Q: The target is a PDZ domain-containing protein from Deinococcus malanensis: MGSESAVALPRTLAWQLYREHGGTGFEVERRGARRGGGFMVQTVTSNTPAEKAGLRWGDEIVEVNGQSVLHLSDAAMRLLLRGKVCTKLTVGVKRNGLARVQRITASRVLIRTP

The starting binder is an antibody Fv: VH: QVQLLESGAELARPGASVKLSCKASGYTFTGFIMQWVRQRPGQGLEWIGAIYPKDGRTRYSQKFKGKATLTADTSSSTASMQLSSLASEDSAVYYCARFEDEKAYWGQGTSVTVSS VL: DIQMTQSPSSLSASLGGKVTITCKANQDVEELLAWYQHKPGKGPRLLIYYALLRASGISSRFSGSGSGRDYSFSISNLEPEDAATYYCLQGGNSEYTFGGGTKLEIK

Backbone model:
């Protein structure tokens, strides 16, 4: 367990009403200060679906579920990464040294706030 | 498959109340927020409010506070909206919907007619 | 409260053409904005979410863009079935707010 995220989620209706949500165990930050860059994986929590699926620090997420996220807002990206427990999240990443976007899929697990 | 089945048309007099229902199937009713939206004749869509059936928490559009009351019955997987102090401007089609992020499911709409 | 100003309120266009509809918010909605298609007798149909992502099964003829307070929605290669009323919907705060709608007619 730990904090849900180092970055606050938007105060949407869903955020205010749901108490539990699913995630795969990583945090991101947009590459650079402007749109057009992907989201850099900043942390991957040990023993989580993201780690087990092979997501790594330094991966740049450029797609989620087959769609480009290069112009997606930070808020929308964070909301997109969460979902119902047992649902799947597929990210397309650019990884240093590889020419192809790598597809990584992980199942969401329960994330609880202390 | 997700289905939202709304109750039948209502005819009411000014000052009366009506209760509209929305029976959900094809998903875990307590797991998702249920929304209510209306459309008056010749007008656009208006968001009324939302309820989380798991614990009954609600949010209302400012316009509909005091007009609409949302409830949920988990034993029958049914969300309800009571409209009070009806006036002619409340004549509309009322929808229940489950819309979040990437998915949206809508009921077929319930017509409410307020006439003297 | 967030207010959404959608324009134009109505629009006519030819088959095969392209149209663009806009929504302007009175405050930043952080791209938490959706576009819906609504035809009489049917429930609204989600086309675009998070300003730019297409919902499942939605043709690439539909696209969205924008940031901050200003958002656009476009339909290319117009087909007769595109005749409908279109709405933006913001969800960036504790309430949802629809735009006023744009009625699209195909000539």
């Amino acid at each position: 367990m730990g904090s849900e995220s180092a970055v606050a989620l938007p105060r949407t209706l869903a955020w205010q009403l749901y108490r539990e949500h699913g995630g795969t165990g990583f945090e991101v930050e947009r590459r650079g200060a402007r749109r057009g860059g992907g989201f850099m994986v900043q942390t991957v929590t040990s023993n989580t679906p993201a780690e087990k699926a092979g997501l790594r620090w330094g991966d740049e997420i450029v797609e989620v579920n087959g769609q480009s996220v290069l112009h997606l807002s930070d808020a929308a990206m964070r909301l997109l990464l969460r979902g119902k427990v047992c649902t799947k999240l597929t990210v397309g990443v650019k990884r240093n040294g590889l020419a192809r976007v790598q597809r990584i899929t992980a199942s969401r697990v329960l994330i609880r706030t202390p | 498959q997700v289905q939202l089945l709304e109750s039948g048309a209502e005819l009411a007099r000014p000052g009366a109340s009506v209760k509209l229902s929305c029976k959900a199937s094809g998903y875990t009713f307590t797991g998702f927020i249920m929304q209510w939206v209306r459309q008056r004749p010749g007008q656009g869509l208006e968001w009324i409010g939302a309820i989380y059936p798991k614990d009954g928490r609600t949010r209302y559009s400012q316009k509909f506070k005091g007009k609409a009351t949302l409830t949920a019955d988990t034993s029958s997987s049914t969300a309800s909206m009571q409209l009070s102090s009806l006036a002619s401007e409340d004549s509309a089609v009322y929808y229940c919907a489950r819309f979040e992020d990437e998915k949206a499911y809508w009921g077929q709409g319930t017509s409410v007619t307020v006439s003297s | 409260d967030i207010q959404m100003t959608q324009s134009p309120s109505s629009l006519s266009a030819s088959l095969g053409g392209k149209v663009t509809i806009t929504c302007k918010a009175n405050q930043d909605v952080e791209e938490l904005l959706a576009w819906y298609q609504h035809k009489p007798g049917k429930g609204p149909r989600l086309l675009i979410y998070y300003a730019l992502l297409r919902a499942s099964g939605i043709s690439s003829r539909f696209s969205g863009s924008g940031s901050g307070r200003d958002y656009s929605f476009s339909i290319s290669n117009l087909e007769p079935e595109d005749a409908a009323t279109y709405y933006c919907l913001q969800g960036g705060n504790s309430e949802y707010t629809f735009g006023g709608g744009t009625k699209l007619e195909i000539k």

Where do they meet?

A: The heavy chain covers the target's L13 to R19 and reaches K84. The light chain lies against a target helix bearing A75, A76, L79 and L80, and reaches R35. Numbering is sequential along each chain, and residues without a chain label are the target's. Structures and effects on binding are all computed, not measured.

Q: I need at least a match for the start. Does a mutant with heavy-chain R to E at position 57, plus light-chain G to A at 91 and S to E at 94, clear that bar?

A: No, it is predicted to fall far short, with no reliable pose. Heavy-chain R57 hydrogen-bonds to the backbone of Q16 and L17. Losing that may outweigh relieving its repulsion with R19, though the changes can't be separated.

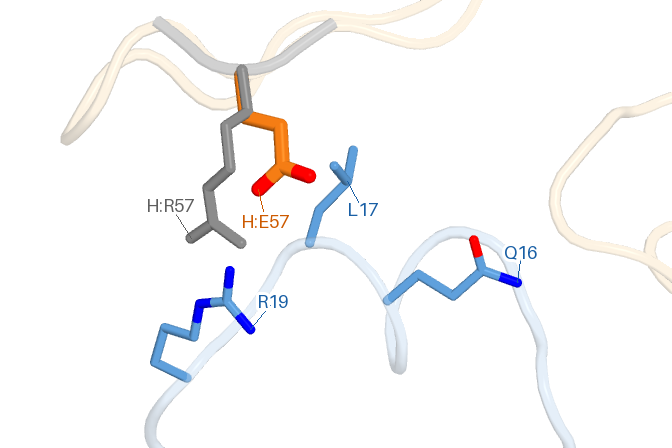
Heavy-chain R to E at 57, overlaid on the earlier pose near Q16, L17 and R19, with old side chains gray, new ones orange and target residues blue. In every panel, a dashed line is a polar contact in that particular model; the text follows the consensus of the predictions, so the two can differ.

Q: With heavy-chain I to V at 33, plus light-chain E to I at 30, E to Y at 31 and L to S at 32, should we expect improvement?

A: No, expect a steep decline and an uncertain pose. Heavy-chain I33 touches A14, L17 and Y18, light-chain E31 pairs with R35, and light-chain L32 meets A76 and L79. Shrinking both hydrophobic residues while removing a salt bridge is plausibly too much.

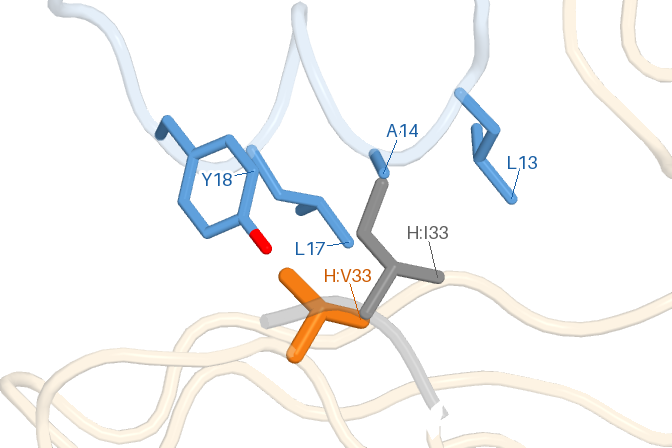
Heavy-chain I to V at 33, with L13, A14, L17 and Y18.

Q: Would heavy-chain F to Y at 32 and D to Q at 101, with light-chain E to D at 31, make the binder better?

A: Probably, yes, and this becomes the working design. Heavy-chain D101 only grazes L79, whereas the neutral glutamine hydrogen-bonds to its backbone and touches L80. That may explain the gain, since the other two positions keep their contacts with K84, R35 and S73.

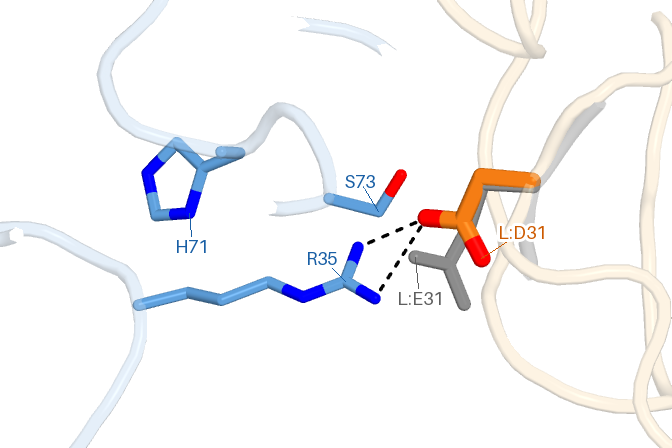
Light-chain E to D at 31, with R35, H71 and S73.

Q: Where does light-chain Y to K at 50 land relative to the working design?

A: Far below it, by prediction, with no dependable pose. The tyrosine rests on A76, L79 and L80, a nonpolar patch that probably accommodates a charge poorly.

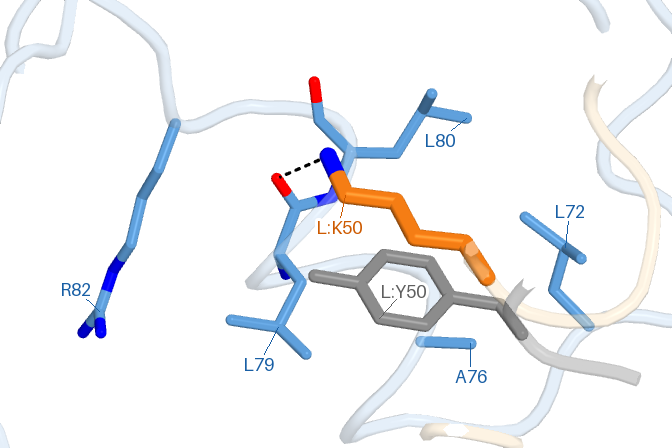
Light-chain Y to K at 50, with L72, A76, L79, L80 and R82.

Q: Does heavy-chain Y to G at 32 at least match the working design?

A: No, it is predicted to fall short. Glycine gives up the ring's contact with K84, the pose shifts, and heavy-chain G31 and I33 lose their backbone hydrogen bonds to K84 and Y18. The ring may steady the whole loop.

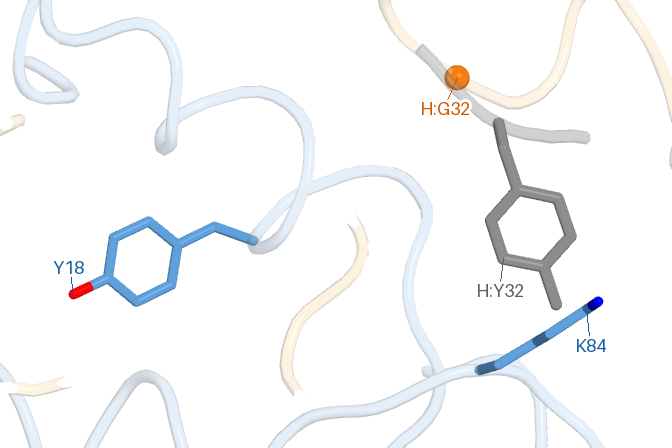
Heavy-chain Y to G at 32, with Y18 and K84.

Q: Should we expect improvement from light-chain D to M at 31, Y to I at 50, G to P at 91 and S to L at 94?

A: No, expect no meaningful difference, so the working design stays. Methionine trades the R35 salt bridge for contact with L72, S73 and A76. Isoleucine still covers A76 and L80, suggesting that patch accepts nonpolar side chains without a ring. Light-chain 94 loses its backbone bond to R11, while light-chain G92 gains one to L13.

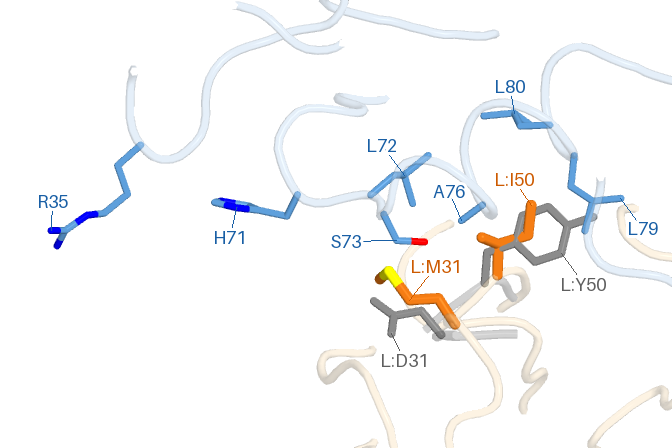
Light-chain Y to I at 50 and D to M at 31, with R35, L72, S73, A76 and L80.

Q: Would heavy-chain G to D at 31, with light-chain A to G at 55, G to A at 91 and N to F at 93, help?

A: Probably, yes, and all four carry forward. Phenylalanine keeps the backbone bond to L13 and adds contact with R11, plausibly because a ring suits arginine's flat end. Light-chain E30 also gains a salt bridge to R11. The other changed positions gain no contacts, but no single change can be credited.

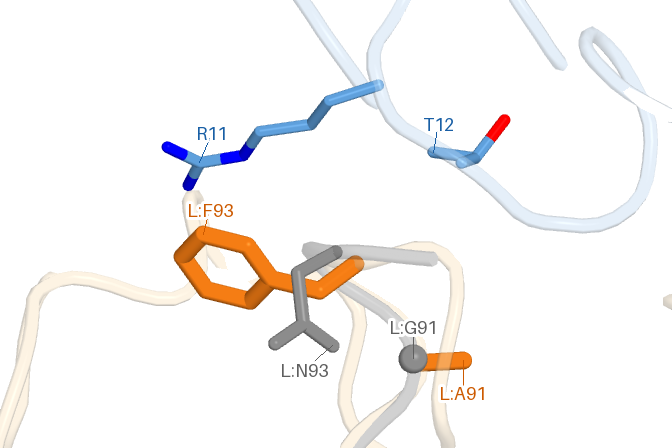
Light-chain N to F at 93 and G to A at 91, with R11 and T12.

Q: Where does heavy-chain R to E at 57 land when joined by light-chain G to Y at 92 and F to G at 93?

A: Below the working design, in the prediction. The glutamate pairs with R19 and contacts W15, but in a shifted pose where heavy-chain I33 leaves L17 and Y18. Light-chain Y92 leans on R11 in place of a backbone bond, and light-chain 93 loses its L13 bond. The new salt bridge seemingly can't offset these losses.

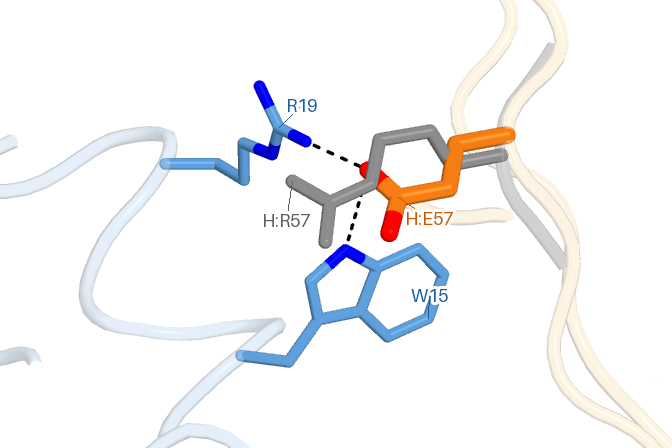
Heavy-chain R to E at 57, with W15 and R19, the old binder overlaid on the new pose.

Q: Does a mutant with heavy-chain Y to H at 52 and E to L at 100, plus light-chain Y to W at 96, hold its own?

A: No, it is predicted to be much worse. Histidine leaves L17 and Y18 for R19, leucine can't make the glutamate's hydrogen bond to Y18, and tryptophan loses L13. The grip on this stretch appears to loosen, despite a new salt bridge from heavy-chain D31 to K84.

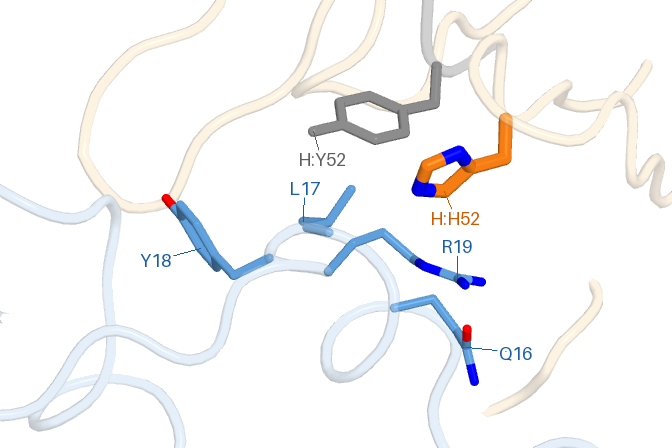
Heavy-chain Y to H at 52, with Q16, L17, Y18 and R19.

Q: If we introduce light-chain E to I at 30, D to S at 31 and Y to R at 50, should binding improve?

A: No, expect a large drop, with no trustworthy pose. The acids that pair with R11 and R35 disappear, and the side chain facing A76, L79 and L80 becomes charged. Any of these could contribute.

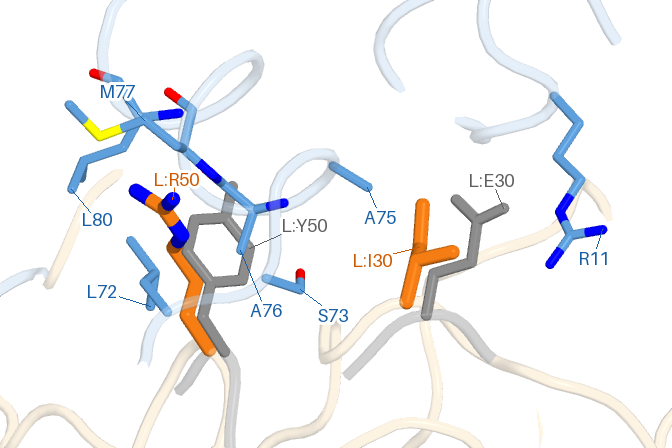
Light-chain Y to R at 50 and E to I at 30, overlaid on the earlier pose near R11, S73, A76 and L80.

Q: Would light-chain G to V at 92, F to S at 93, S to E at 94 and Y to F at 96 improve things?

A: Probably not; it looks far worse. This loop loses its backbone hydrogen bonds to R11 and L13, and the pose moves. The glutamate touches L13, but the phenylalanine has no lasting contact. Backbone pairing likely depends on the loop's shape.

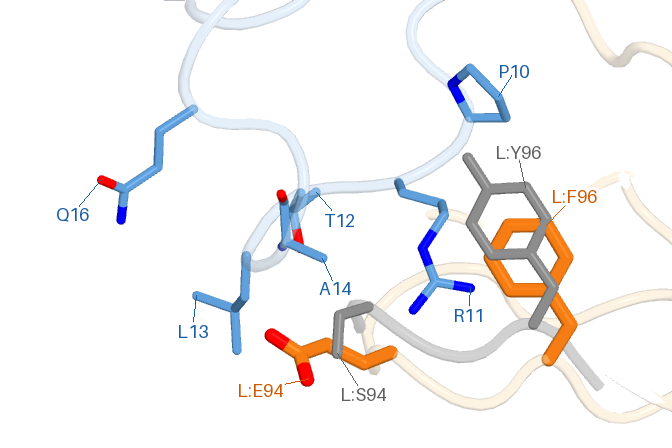
Light-chain S to E at 94 and Y to F at 96, with the target stretch from P10 to A14, and Q16.

Q: Where does light-chain Y to L at 96 land on its own?

A: Below the working design, as modelled. Leucine fails to keep the tyrosine's contact with L13. The pose shifts, and the heavy chain loses contacts with K84 and Y18, so this tyrosine may help seat both chains.

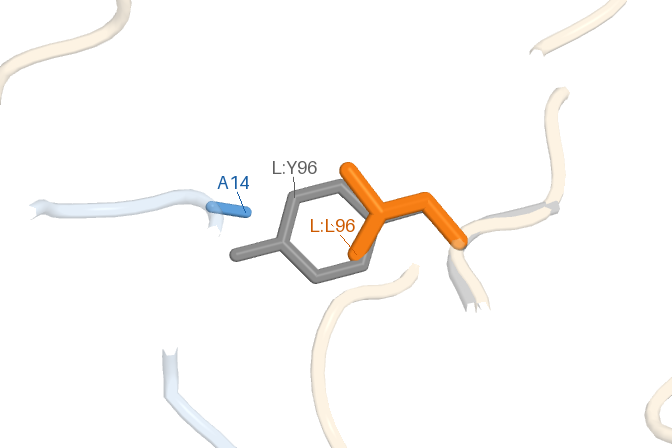
Light-chain Y to L at 96, with A14, the old binder overlaid on the new pose.

Q: Does light-chain L to I at 32 equal the working design?

A: Yes, it is predicted to surpass it, and takes its place. Isoleucine keeps A76 and L79 and adds A75, so its earlier branching may fit this helix better. Heavy-chain Q101 also picks up contact with L80, though heavy-chain W47 loses L13 and heavy-chain E100 loses its bond to Y18.

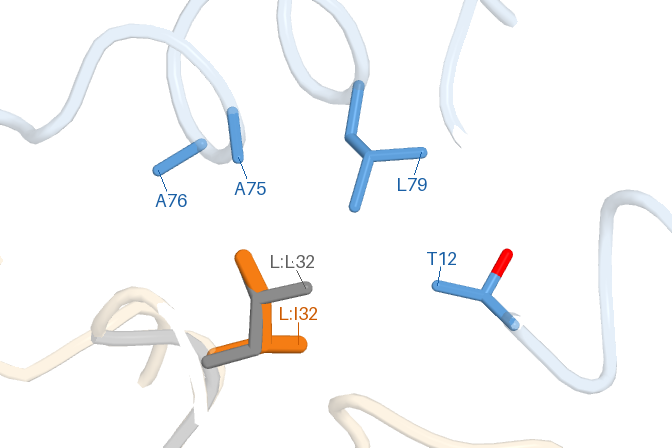
Light-chain L to I at 32, with T12, A75, A76 and L79.

Q: Should we expect a gain from light-chain Y to R at 50 alone?

A: No, expect a severe decline, without a credible pose. Like lysine, arginine offers a positive charge to A76, L79 and L80, which probably need nonpolar cover.

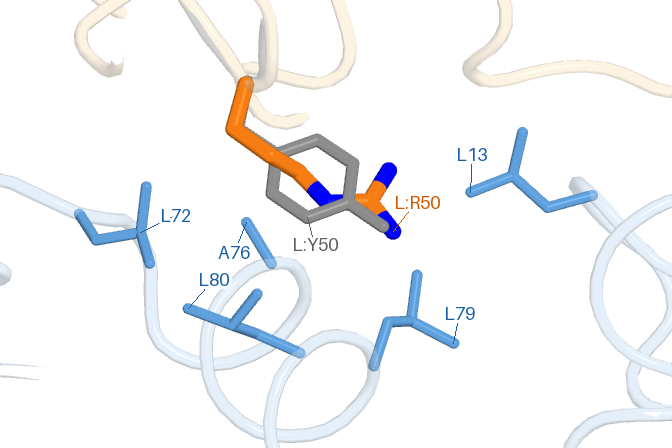
Light-chain Y to R at 50, with L13, L72, A76, L79 and L80.

Q: Would heavy-chain D to K at 31 and I to V at 33, with light-chain D to E at 28 and Y to R at 50, do better?

A: Probably not; it looks far worse, and the pose is unresolved. The arginine alone could account for that. We therefore learn little about the other positions, which make backbone bonds to K84, Y18 and R11 in the working design.

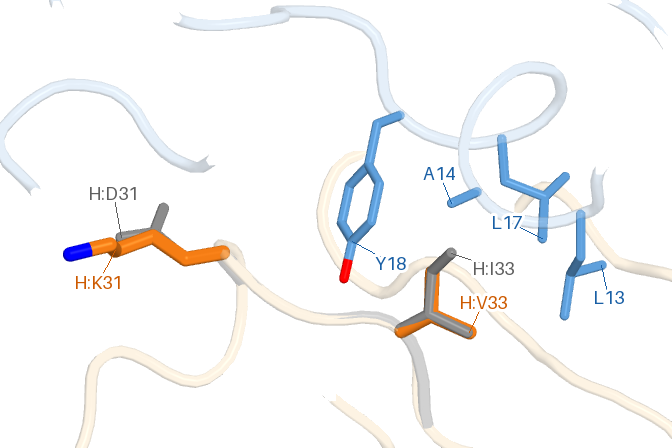
Heavy-chain I to V at 33 and D to K at 31, overlaid on the earlier pose near L13, A14, L17 and Y18.

Q: Where does heavy-chain Y to W at 52 land, combined with light-chain L to I at 53, R to T at 54 and A to S at 91?

A: Far below the working design, by prediction. Tryptophan keeps L17 and Y18, but isoleucine loses L80, threonine loses the backbone bond to Q67, and light-chain G92 loses its bond to R11. These modest losses don't fully explain so large a drop.

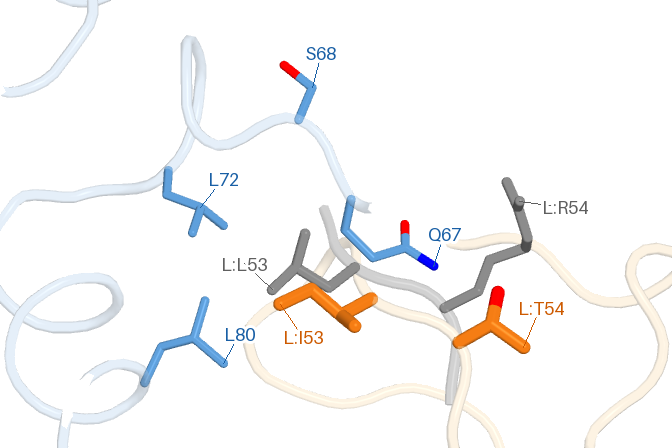
Light-chain L to I at 53 and R to T at 54, with Q67, S68, L72 and L80.

Q: Which design comes out best?

A: The one carrying heavy-chain D31, Y32 and Q101 with light-chain D31, I32, G55, A91 and F93. It is predicted to bind far better than the start, with a confidently modelled interface: VH: QVQLLESGAELARPGASVKLSCKASGYTFTDYIMQWVRQRPGQGLEWIGAIYPKDGRTRYSQKFKGKATLTADTSSSTASMQLSSLASEDSAVYYCARFEQEKAYWGQGTSVTVSS VL: DIQMTQSPSSLSASLGGKVTITCKANQDVEDILAWYQHKPGKGPRLLIYYALLRGSGISSRFSGSGSGRDYSFSISNLEPEDAATYYCLQAGFSEYTFGGGTKLEIK

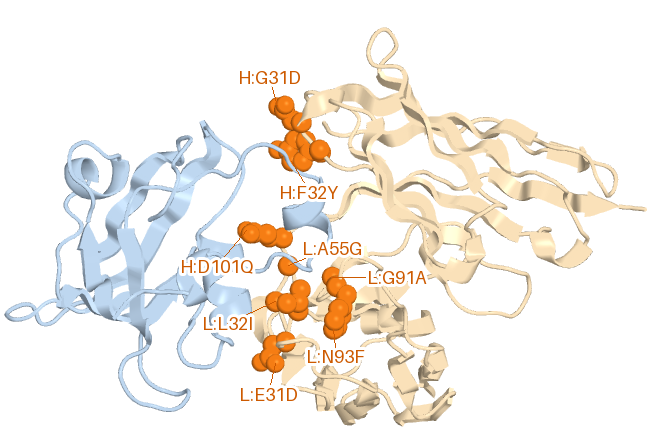
The final complex, target pale blue and binder pale orange, with side chains that differ from the start as orange spheres.

Q: What does this target want from a binder?

A: Single changes give the clearest guidance. The predictions favor isoleucine over leucine at light-chain 32 against A75, A76 and L79, an uncharged, hydrophobic residue at light-chain 50, tyrosine at light-chain 96 against L13, and a ring at heavy-chain 32 beside K84.

Less certainly, they favor keeping heavy-chain I33, Y52 and R57 around L17 and Y18, and heavy-chain Q101 bonded to the backbone of L79 and R82. Light-chain E30 and F93 suit R11, and an acid at light-chain 31 suits R35, though that pairing appears replaceable.

They disfavor lysine or arginine at light-chain 50, glycine at heavy-chain 32, leucine at light-chain 96, and combinations that strip away the backbone bonds of light-chain 92 to 94.